Client: The target is an SCP domain-containing protein from Schistosoma japonicum, possibly just one domain of it: MSKLQWSYQLAKLAENWTIHCIPKTSGLKFRNSSKWTYVGQNVAVVSKIRDAPAVWFNQHRNYNYTKNVCAAQKICADYKQLAYASTTHIGCAYKFCEKLNGTGKILVVCNYGPGYVI

My starting nanobody is: QVQLQESGGGLVQAGGSLRLSCAVSGSFSSIVEADWYRQAPGKQRELVASLIIFFPPRYADSVKGRFTITRDNAKNTVYLQMNSLKPEDTAVYYCHAYKAAFSGDEEAADYWGQGTQVTVSS

Predicted complex (target, then binder):
Amino acid sequence: MSKLQWSYQLAKLAENWTIHCIPKTSGLKFRNSSKWTYVGQNVAVVSKIRDAPAVWFNQHRNYNYTKNVCAAQKICADYKQLAYASTTHIGCAYKFCEKLNGTGKILVVCNYGPGYVI
Amino acid sequence: QVQLQESGGGLVQAGGSLRLSCAVSGSFSSIVEADWYRQAPGKQRELVASLIIFFPPRYADSVKGRFTITRDNAKNTVYLQMNSLKPEDTAVYYCHAYKAAFSGDEEAADYWGQGTQVTVSS
């Protein structure tokens, strides 16, 4: 993975999203920045913060690089964000979300500047 | 397979500095968390510094401002720079790493070094 520079602004935006304990990508209005036209975002619910990078990266298994398509009914967006060479900055936050259904209870949110654009 | 080897421990006067090194053999690029723990005689092992990728370093309150954890991908090494050392910092220091499962055939695992002694005399 490329080395990314930490951005306190992107981290604060990520923190502000984590407080809602919503296990999905925020709307764009929650990721506005004067520094980047588009702020990308990865979201994971995990038992340990350290598991989030693998949750996002392992989406590569769904991606057909020869045809440049994501497998039907699968998700590749988080992997594509990690692989986006133009991203220069990252800011992340996490929150323990006791009432999240499913597996882990820690919501991890990372914002990227510039974010991946199709 | 990952193996960790600490070095750089020793005897130092209070107020002095040491730099611990944790050399990582094997899958260094799969290490998503690197930590330093310490264990003083008669005490439980405690986390000193933690570095999880995508996040800034985190430190125990007792070492904030004095210790710095860094990761050098070119040298496959994790460092702990310890400044302004105090007798209370005397302990065996352990490197810990967590390897993520980035392929379907790999399993996530924790790895520990054997420890290096740091002794701070007054």

Where does it sit?

Consultant: On a site spanning the target's helical residues from Ile49 to Arg61, helical Leu82, strand residues including Ile90 to Tyr94, and loop residues Trp6 and Lys48. All three CDRs contribute. Numbering is sequential along each chain, not by an antibody scheme. Every structure and outcome here is a computed prediction rather than an assay measurement.

Client: What about Glu33Gln in the binder's CDR1? Glu33 packs against target Arg50 and forms a salt bridge with it.

Consultant: It is predicted to be neutral, so the parent sequence stays. Gln33 keeps the packing and hydrogen-bonds to that arginine, which apparently compensates for the lost charge.

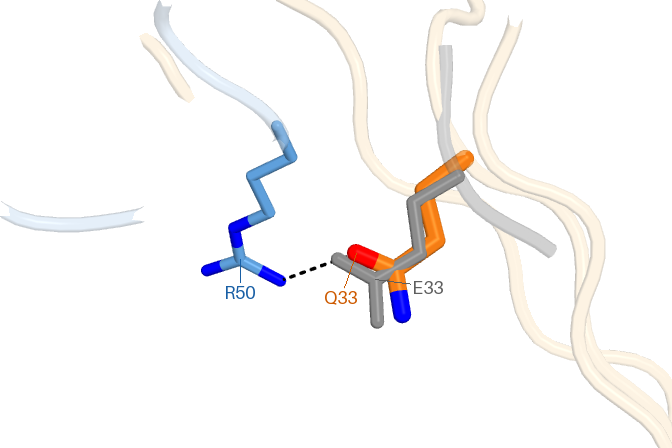
Glu33Gln beside target Arg50, with the old side chain gray, the new one orange and target residues blue. These views use one predicted model apiece and draw its polar contacts as dashes; only those that persist from model to model count as bonds in the text.

Client: And Phe55Met/Gly104Asp? In CDR2, Phe55 lies against target Ile49, Cys92, Ala93, Tyr94 and Val108; in CDR3, Gly104 grazes target Arg61.

Consultant: This variant is far less likely to bind, by the model, and has no reliable pose. Flexible methionine may fill that hydrophobic patch poorly, but either mutation could be responsible.

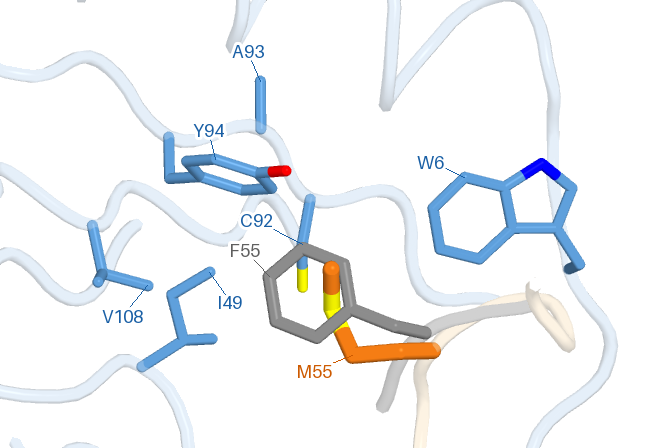
Phe55Met overlaid on the parent's pose, near target Ile49, Cys92, Tyr94 and Val108.

Client: Val32Phe? This CDR1 valine rests against target Arg50.

Consultant: The calculation strongly disfavors it. Phe32 lies on target Pro53 and Ala54 instead, and binder Phe102 loses its contact with that alanine. The rigid ring seems to intrude on a neighbor's space.

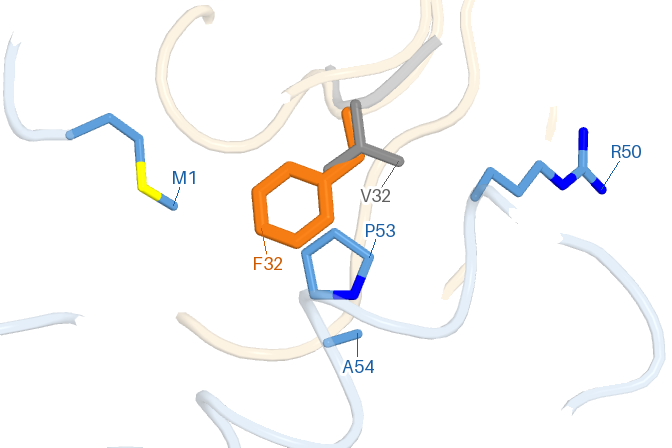
Val32Phe with target Arg50, Pro53 and Ala54.

Client: Tyr98Gln, in CDR3? The tyrosine packs against target Arg50 and hydrogen-bonds to target Asp51.

Consultant: It is predicted to diminish binding sharply, and no convincing pose emerges. Glutamine perhaps takes up room without reproducing the ring's fit.

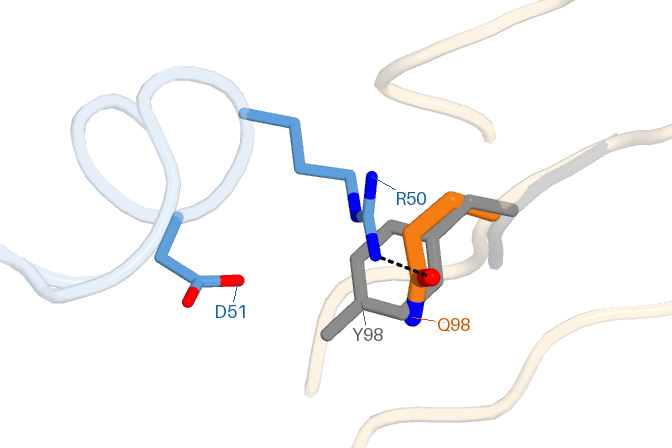
Tyr98Gln with target Arg50 and Asp51.

Client: Glu33Leu/Asp110Asn? Both acids, the second in CDR3, form salt bridges with target Arg50.

Consultant: The pair is predicted to be highly deleterious, leaving the pose uncertain. Since Glu33Gln is tolerated, the trouble may be losing both charges at once, or leucine's inability to hydrogen-bond.

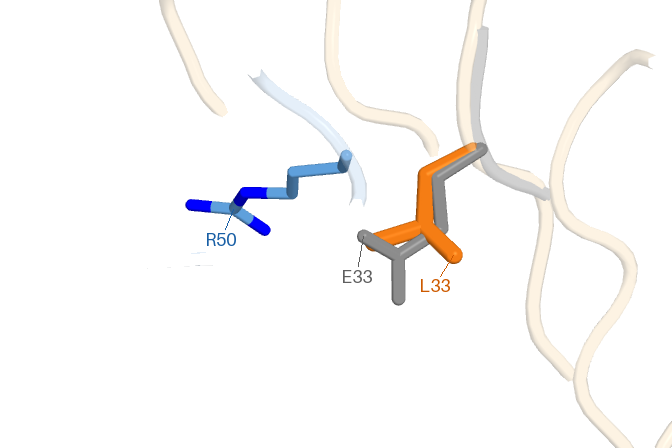
Glu33Leu overlaid on the parent's pose, beside target Arg50.

Client: Ile52Leu/Ala101Leu? Ile52, in CDR2, touches target Arg50, and the backbone of Ala101, in CDR3, hydrogen-bonds to target Asn58.

Consultant: Predicted binding is about unchanged, and neither mutation is kept. Leu52 adds target Ile49, Leu101 keeps the backbone bond, and binder Ser103 gains one to the same asparagine. Meanwhile, binder Glu33 and Phe55 lose packing with target Arg50 and Val108, respectively, so gains and losses may cancel.

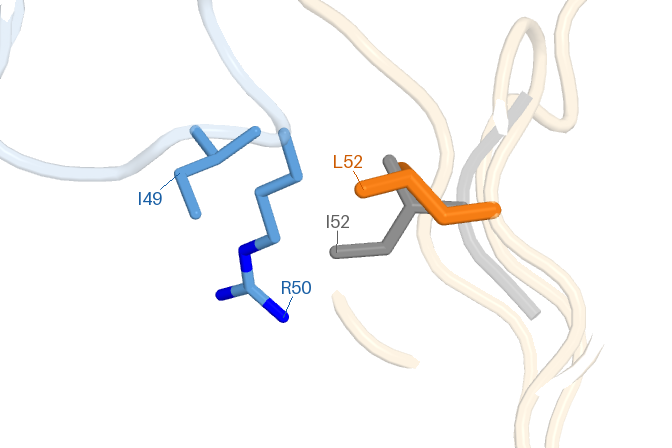
Ile52Leu with target Ile49 and Arg50.

Client: Arg58Lys/Tyr98Gly? Binder Arg58, in CDR2, only brushes target Tyr94, while Tyr98 contacts target Arg50 and Asp51.

Consultant: This variant is favored by the calculation and becomes the parent sequence. Lys58 hydrogen-bonds to target Tyr94, Gly98 scarcely meets target Arg50, and binder Asp110 gains a salt bridge with target Lys48. Glycine might let CDR3 settle differently, though neither mutation can be credited alone.

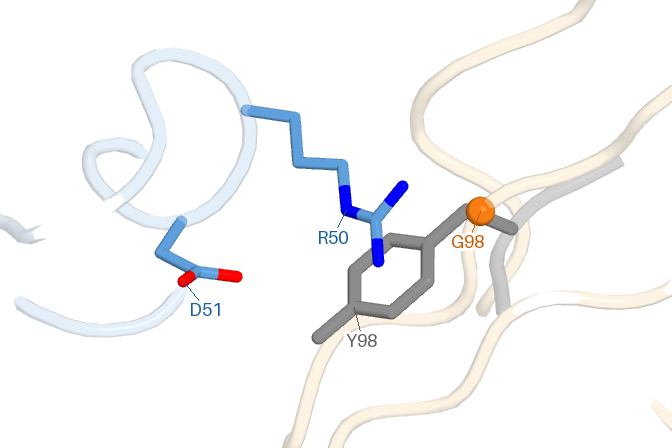
Tyr98Gly with target Arg50 and Asp51.

Client: Phe54His, in CDR2? The ring nestles against target Pro53, Trp56, Leu82 and Ile90.

Consultant: By the model, that is much less likely to bind. His54 retains only the proline and isoleucine contacts. A smaller, more polar ring probably suits this greasy pocket badly.

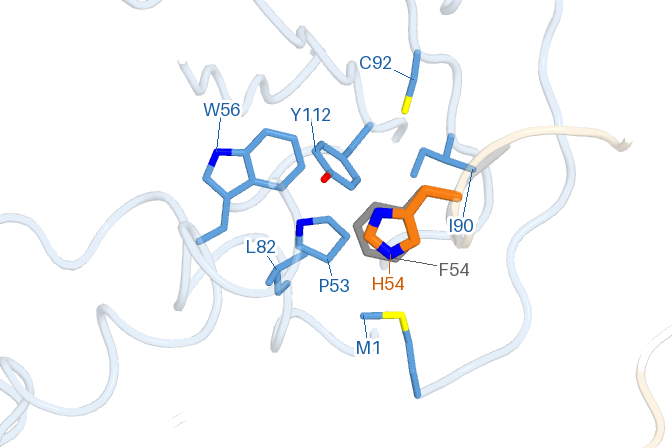
Phe54His among target Pro53, Trp56, Leu82 and Ile90.

Client: Phe54Tyr/Ser103Asp? Phe54 fills that same pocket, and Ser103, in CDR3, lightly touches target Asn58 and Arg61.

Consultant: Together they are predicted to diminish binding. Asp103 hydrogen-bonds to target His60 and, through its backbone, to target Asn58, while binder Ile52 reaches target Ile49. But Tyr54, like histidine, loses target Trp56 and Leu82. The pocket may dislike polar groups, although the aspartate could contribute.

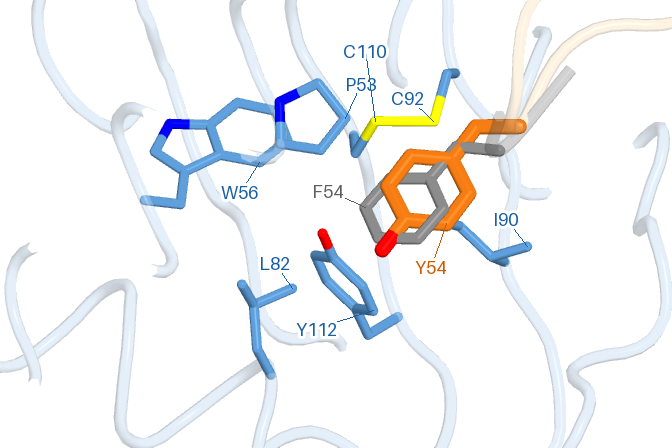
Phe54Tyr among target Pro53, Trp56, Leu82 and Ile90.

Client: Phe55Pro? The phenylalanine covers target Ile49 and the neighboring strands.

Consultant: It is strongly disfavored by the calculation, with no dependable pose. Proline removes the broad aromatic surface and restricts the backbone, either of which could unsettle CDR2.

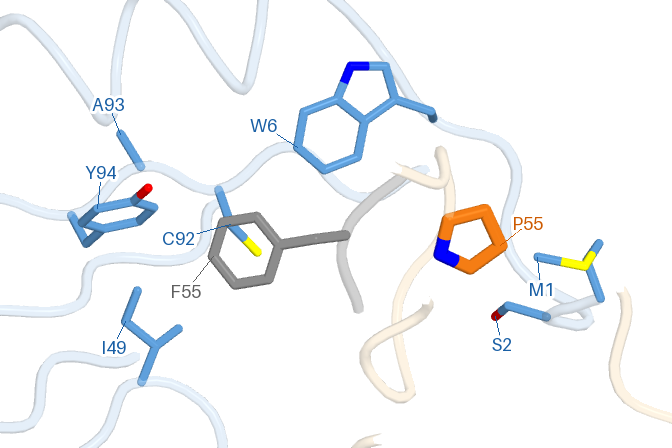
Phe55Pro overlaid on the parent's pose, near target Ile49, Cys92, Ala93 and Tyr94.

Client: Lys58Ile? That lysine hydrogen-bonds to target Tyr94.

Consultant: The mutation is predicted to be deleterious. Ile58 makes no lasting target contact, and its side chain cannot donate a hydrogen bond, which suggests the lysine's bond is useful.

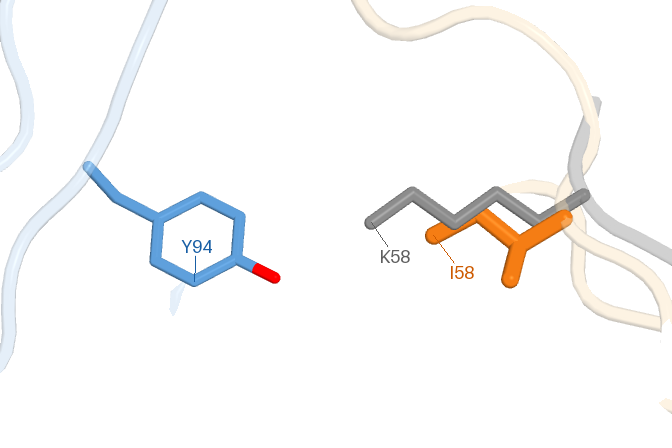
Lys58Ile near target Tyr94.

Client: Val32Lys? The valine still leans on target Arg50.

Consultant: This is predicted to boost binding and joins the parent sequence. Lys32 itself hardly touches the arginine, but binder Ile53 now packs against it and the backbone of binder Lys99 hydrogen-bonds to it. Binder Ile52 gains target Ile49, while binder Asp110 loses its bridge to target Lys48. The benefit looks indirect: unlike phenylalanine, lysine may bend aside and let its neighbors close in.

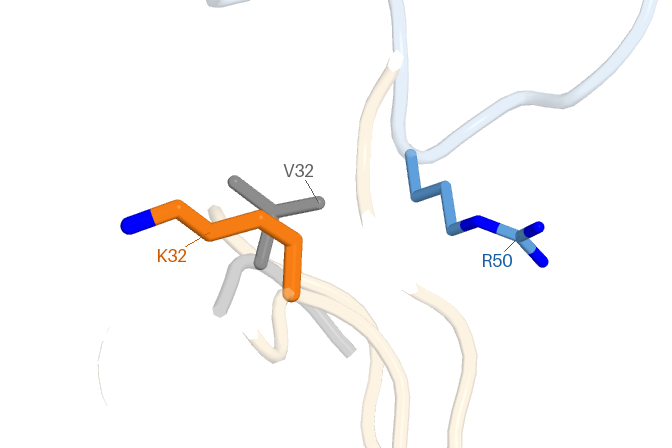
Val32Lys beside target Arg50.

Client: Gly98Ser? The glycine makes only glancing contact with target Arg50.

Consultant: The variant is far less likely to bind, by the model, and cannot be placed with confidence. Contacts don't explain this. The current loop may need glycine's backbone freedom, even though the starting design accommodates tyrosine.

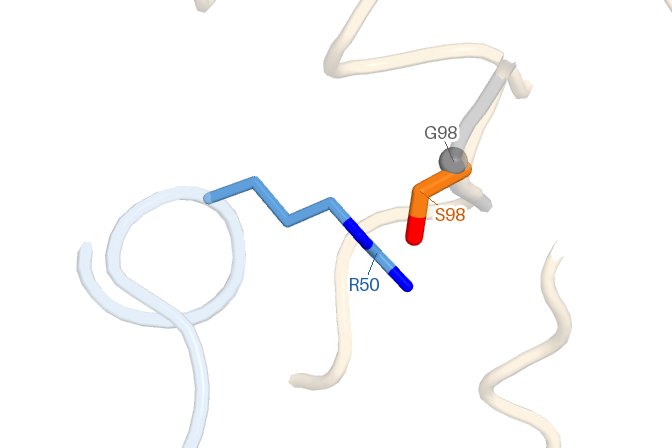
Gly98Ser overlaid on the parent's pose, beside target Arg50.

Client: Gly104Ser? This glycine just skims target Arg61.

Consultant: That one is predicted to be neutral and isn't carried forward. Ser104 skims the arginine too, so the position seems peripheral.

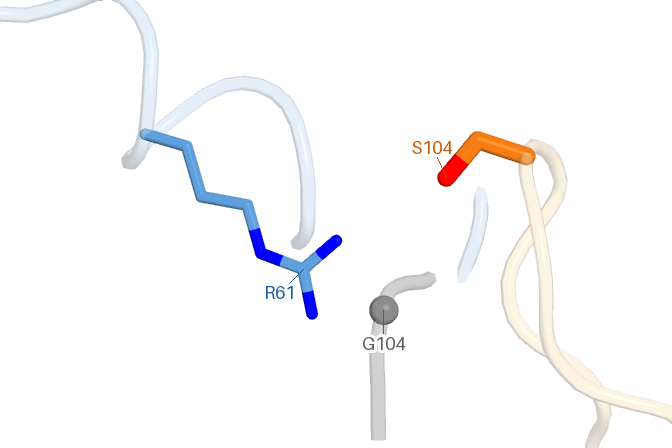
Gly104Ser near target Arg61, with the old binder laid onto the new pose.

Client: Lys99Tyr, in CDR3? The lysine's backbone hydrogen-bonds to target Arg50.

Consultant: It is predicted to be beneficial, and the parent sequence takes it on. Tyr99 keeps the backbone bond, binder Lys32 now packs against the arginine, and binder Asp110 regains its bridge to target Lys48. The ring makes no evident target contact, so it may steady the loop, or help by removing a positive charge near a basic patch.

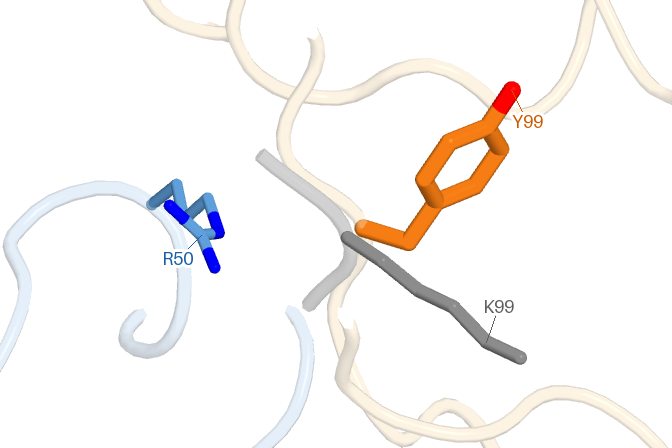
Lys99Tyr beside target Arg50.

Client: Pro56Leu, in CDR2? The proline sits against target Trp6.

Consultant: The model predicts greatly diminished binding. Leu56 touches both Trp6 and Tyr8 of the target, yet binder Ile53, Ala101 and Phe102 lose contacts with target Arg50, Asn58 and Phe57, respectively. Proline probably holds CDR2 in a shape that seats the rest of the interface.

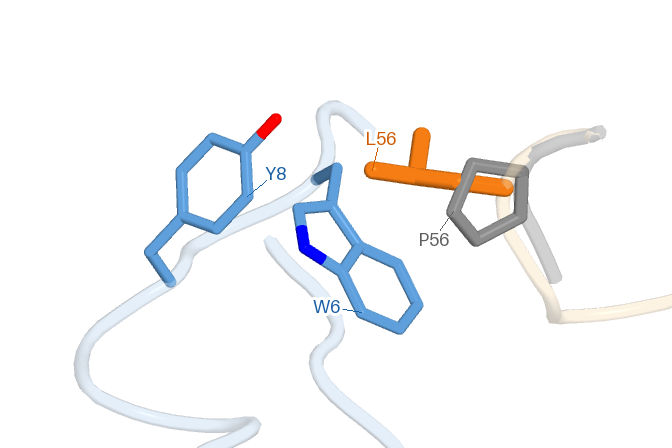
Pro56Leu with target Trp6 and Tyr8.

Client: Ile53Val/Gly98His? Binder Ile53, in CDR2, packs against target Arg50 and Pro53, while Gly98 barely reaches that arginine.

Consultant: The calculation heavily disfavors the pair and finds no trustworthy pose. Given the serine result, losing glycine is a plausible cause, but the shorter valine may also cost packing.

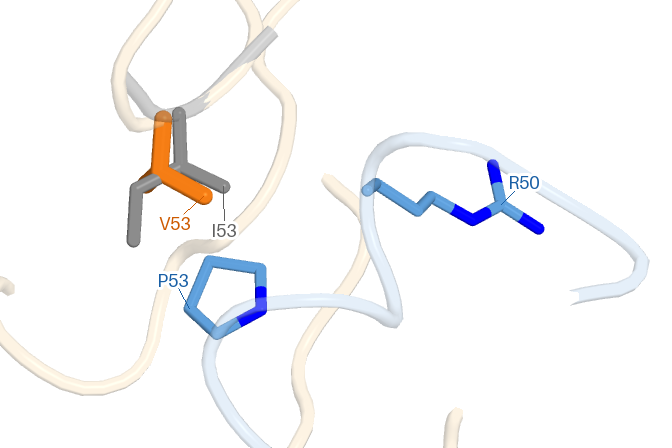
Ile53Val with target Arg50 and Pro53.

Client: Which design comes out best overall?

Consultant: The one carrying Val32Lys/Arg58Lys/Tyr98Gly/Lys99Tyr: QVQLQESGGGLVQAGGSLRLSCAVSGSFSSIKEADWYRQAPGKQRELVASLIIFFPPKYADSVKGRFTITRDNAKNTVYLQMNSLKPEDTAVYYCHAGYAAFSGDEEAADYWGQGTQVTVSS

It is far more likely to bind than the starting design, by the model, and its predicted interface is confident.

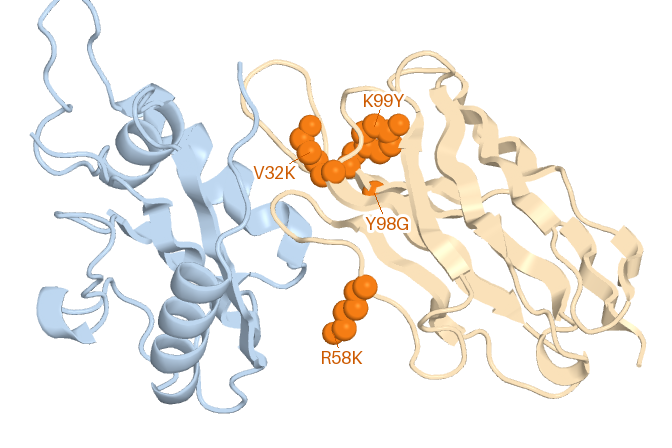
The final complex, with the target pale blue, the binder pale orange and side chains that differ from the start as orange spheres.

Client: So what does this target want from a binder?

Consultant: The predictions favor a hydrophobic CDR2 core. Binder Phe54 fills the pocket by target Trp56 and Leu82, Phe55 covers target Ile49 and the strands, and Pro56 meets target Trp6. Beside them, binder Lys58 offers a hydrogen bond to target Tyr94.

They also favor surrounding target Arg50 with packing from binder Lys32, Ile52 and Ile53, backbone bonds from Tyr99 and Ala109, and salt bridges from Glu33 and Asp110, the latter also reaching target Lys48. Glutamine can serve at binder position 33. Along the target's helix, binder Phe102 packs against Pro53, Ala54 and Phe57, while binder Ser103 hydrogen-bonds to target Asn58, His60 and Arg61.

In the binder, the predictions argue against polar rings at 54, phenylalanine at 32, isoleucine at 58, replacing Phe55 or Pro56, and changing Gly98 once it is present. Removing both acids around target Arg50 also looks risky. A new contact is worth little if the surrounding loops lose their fit.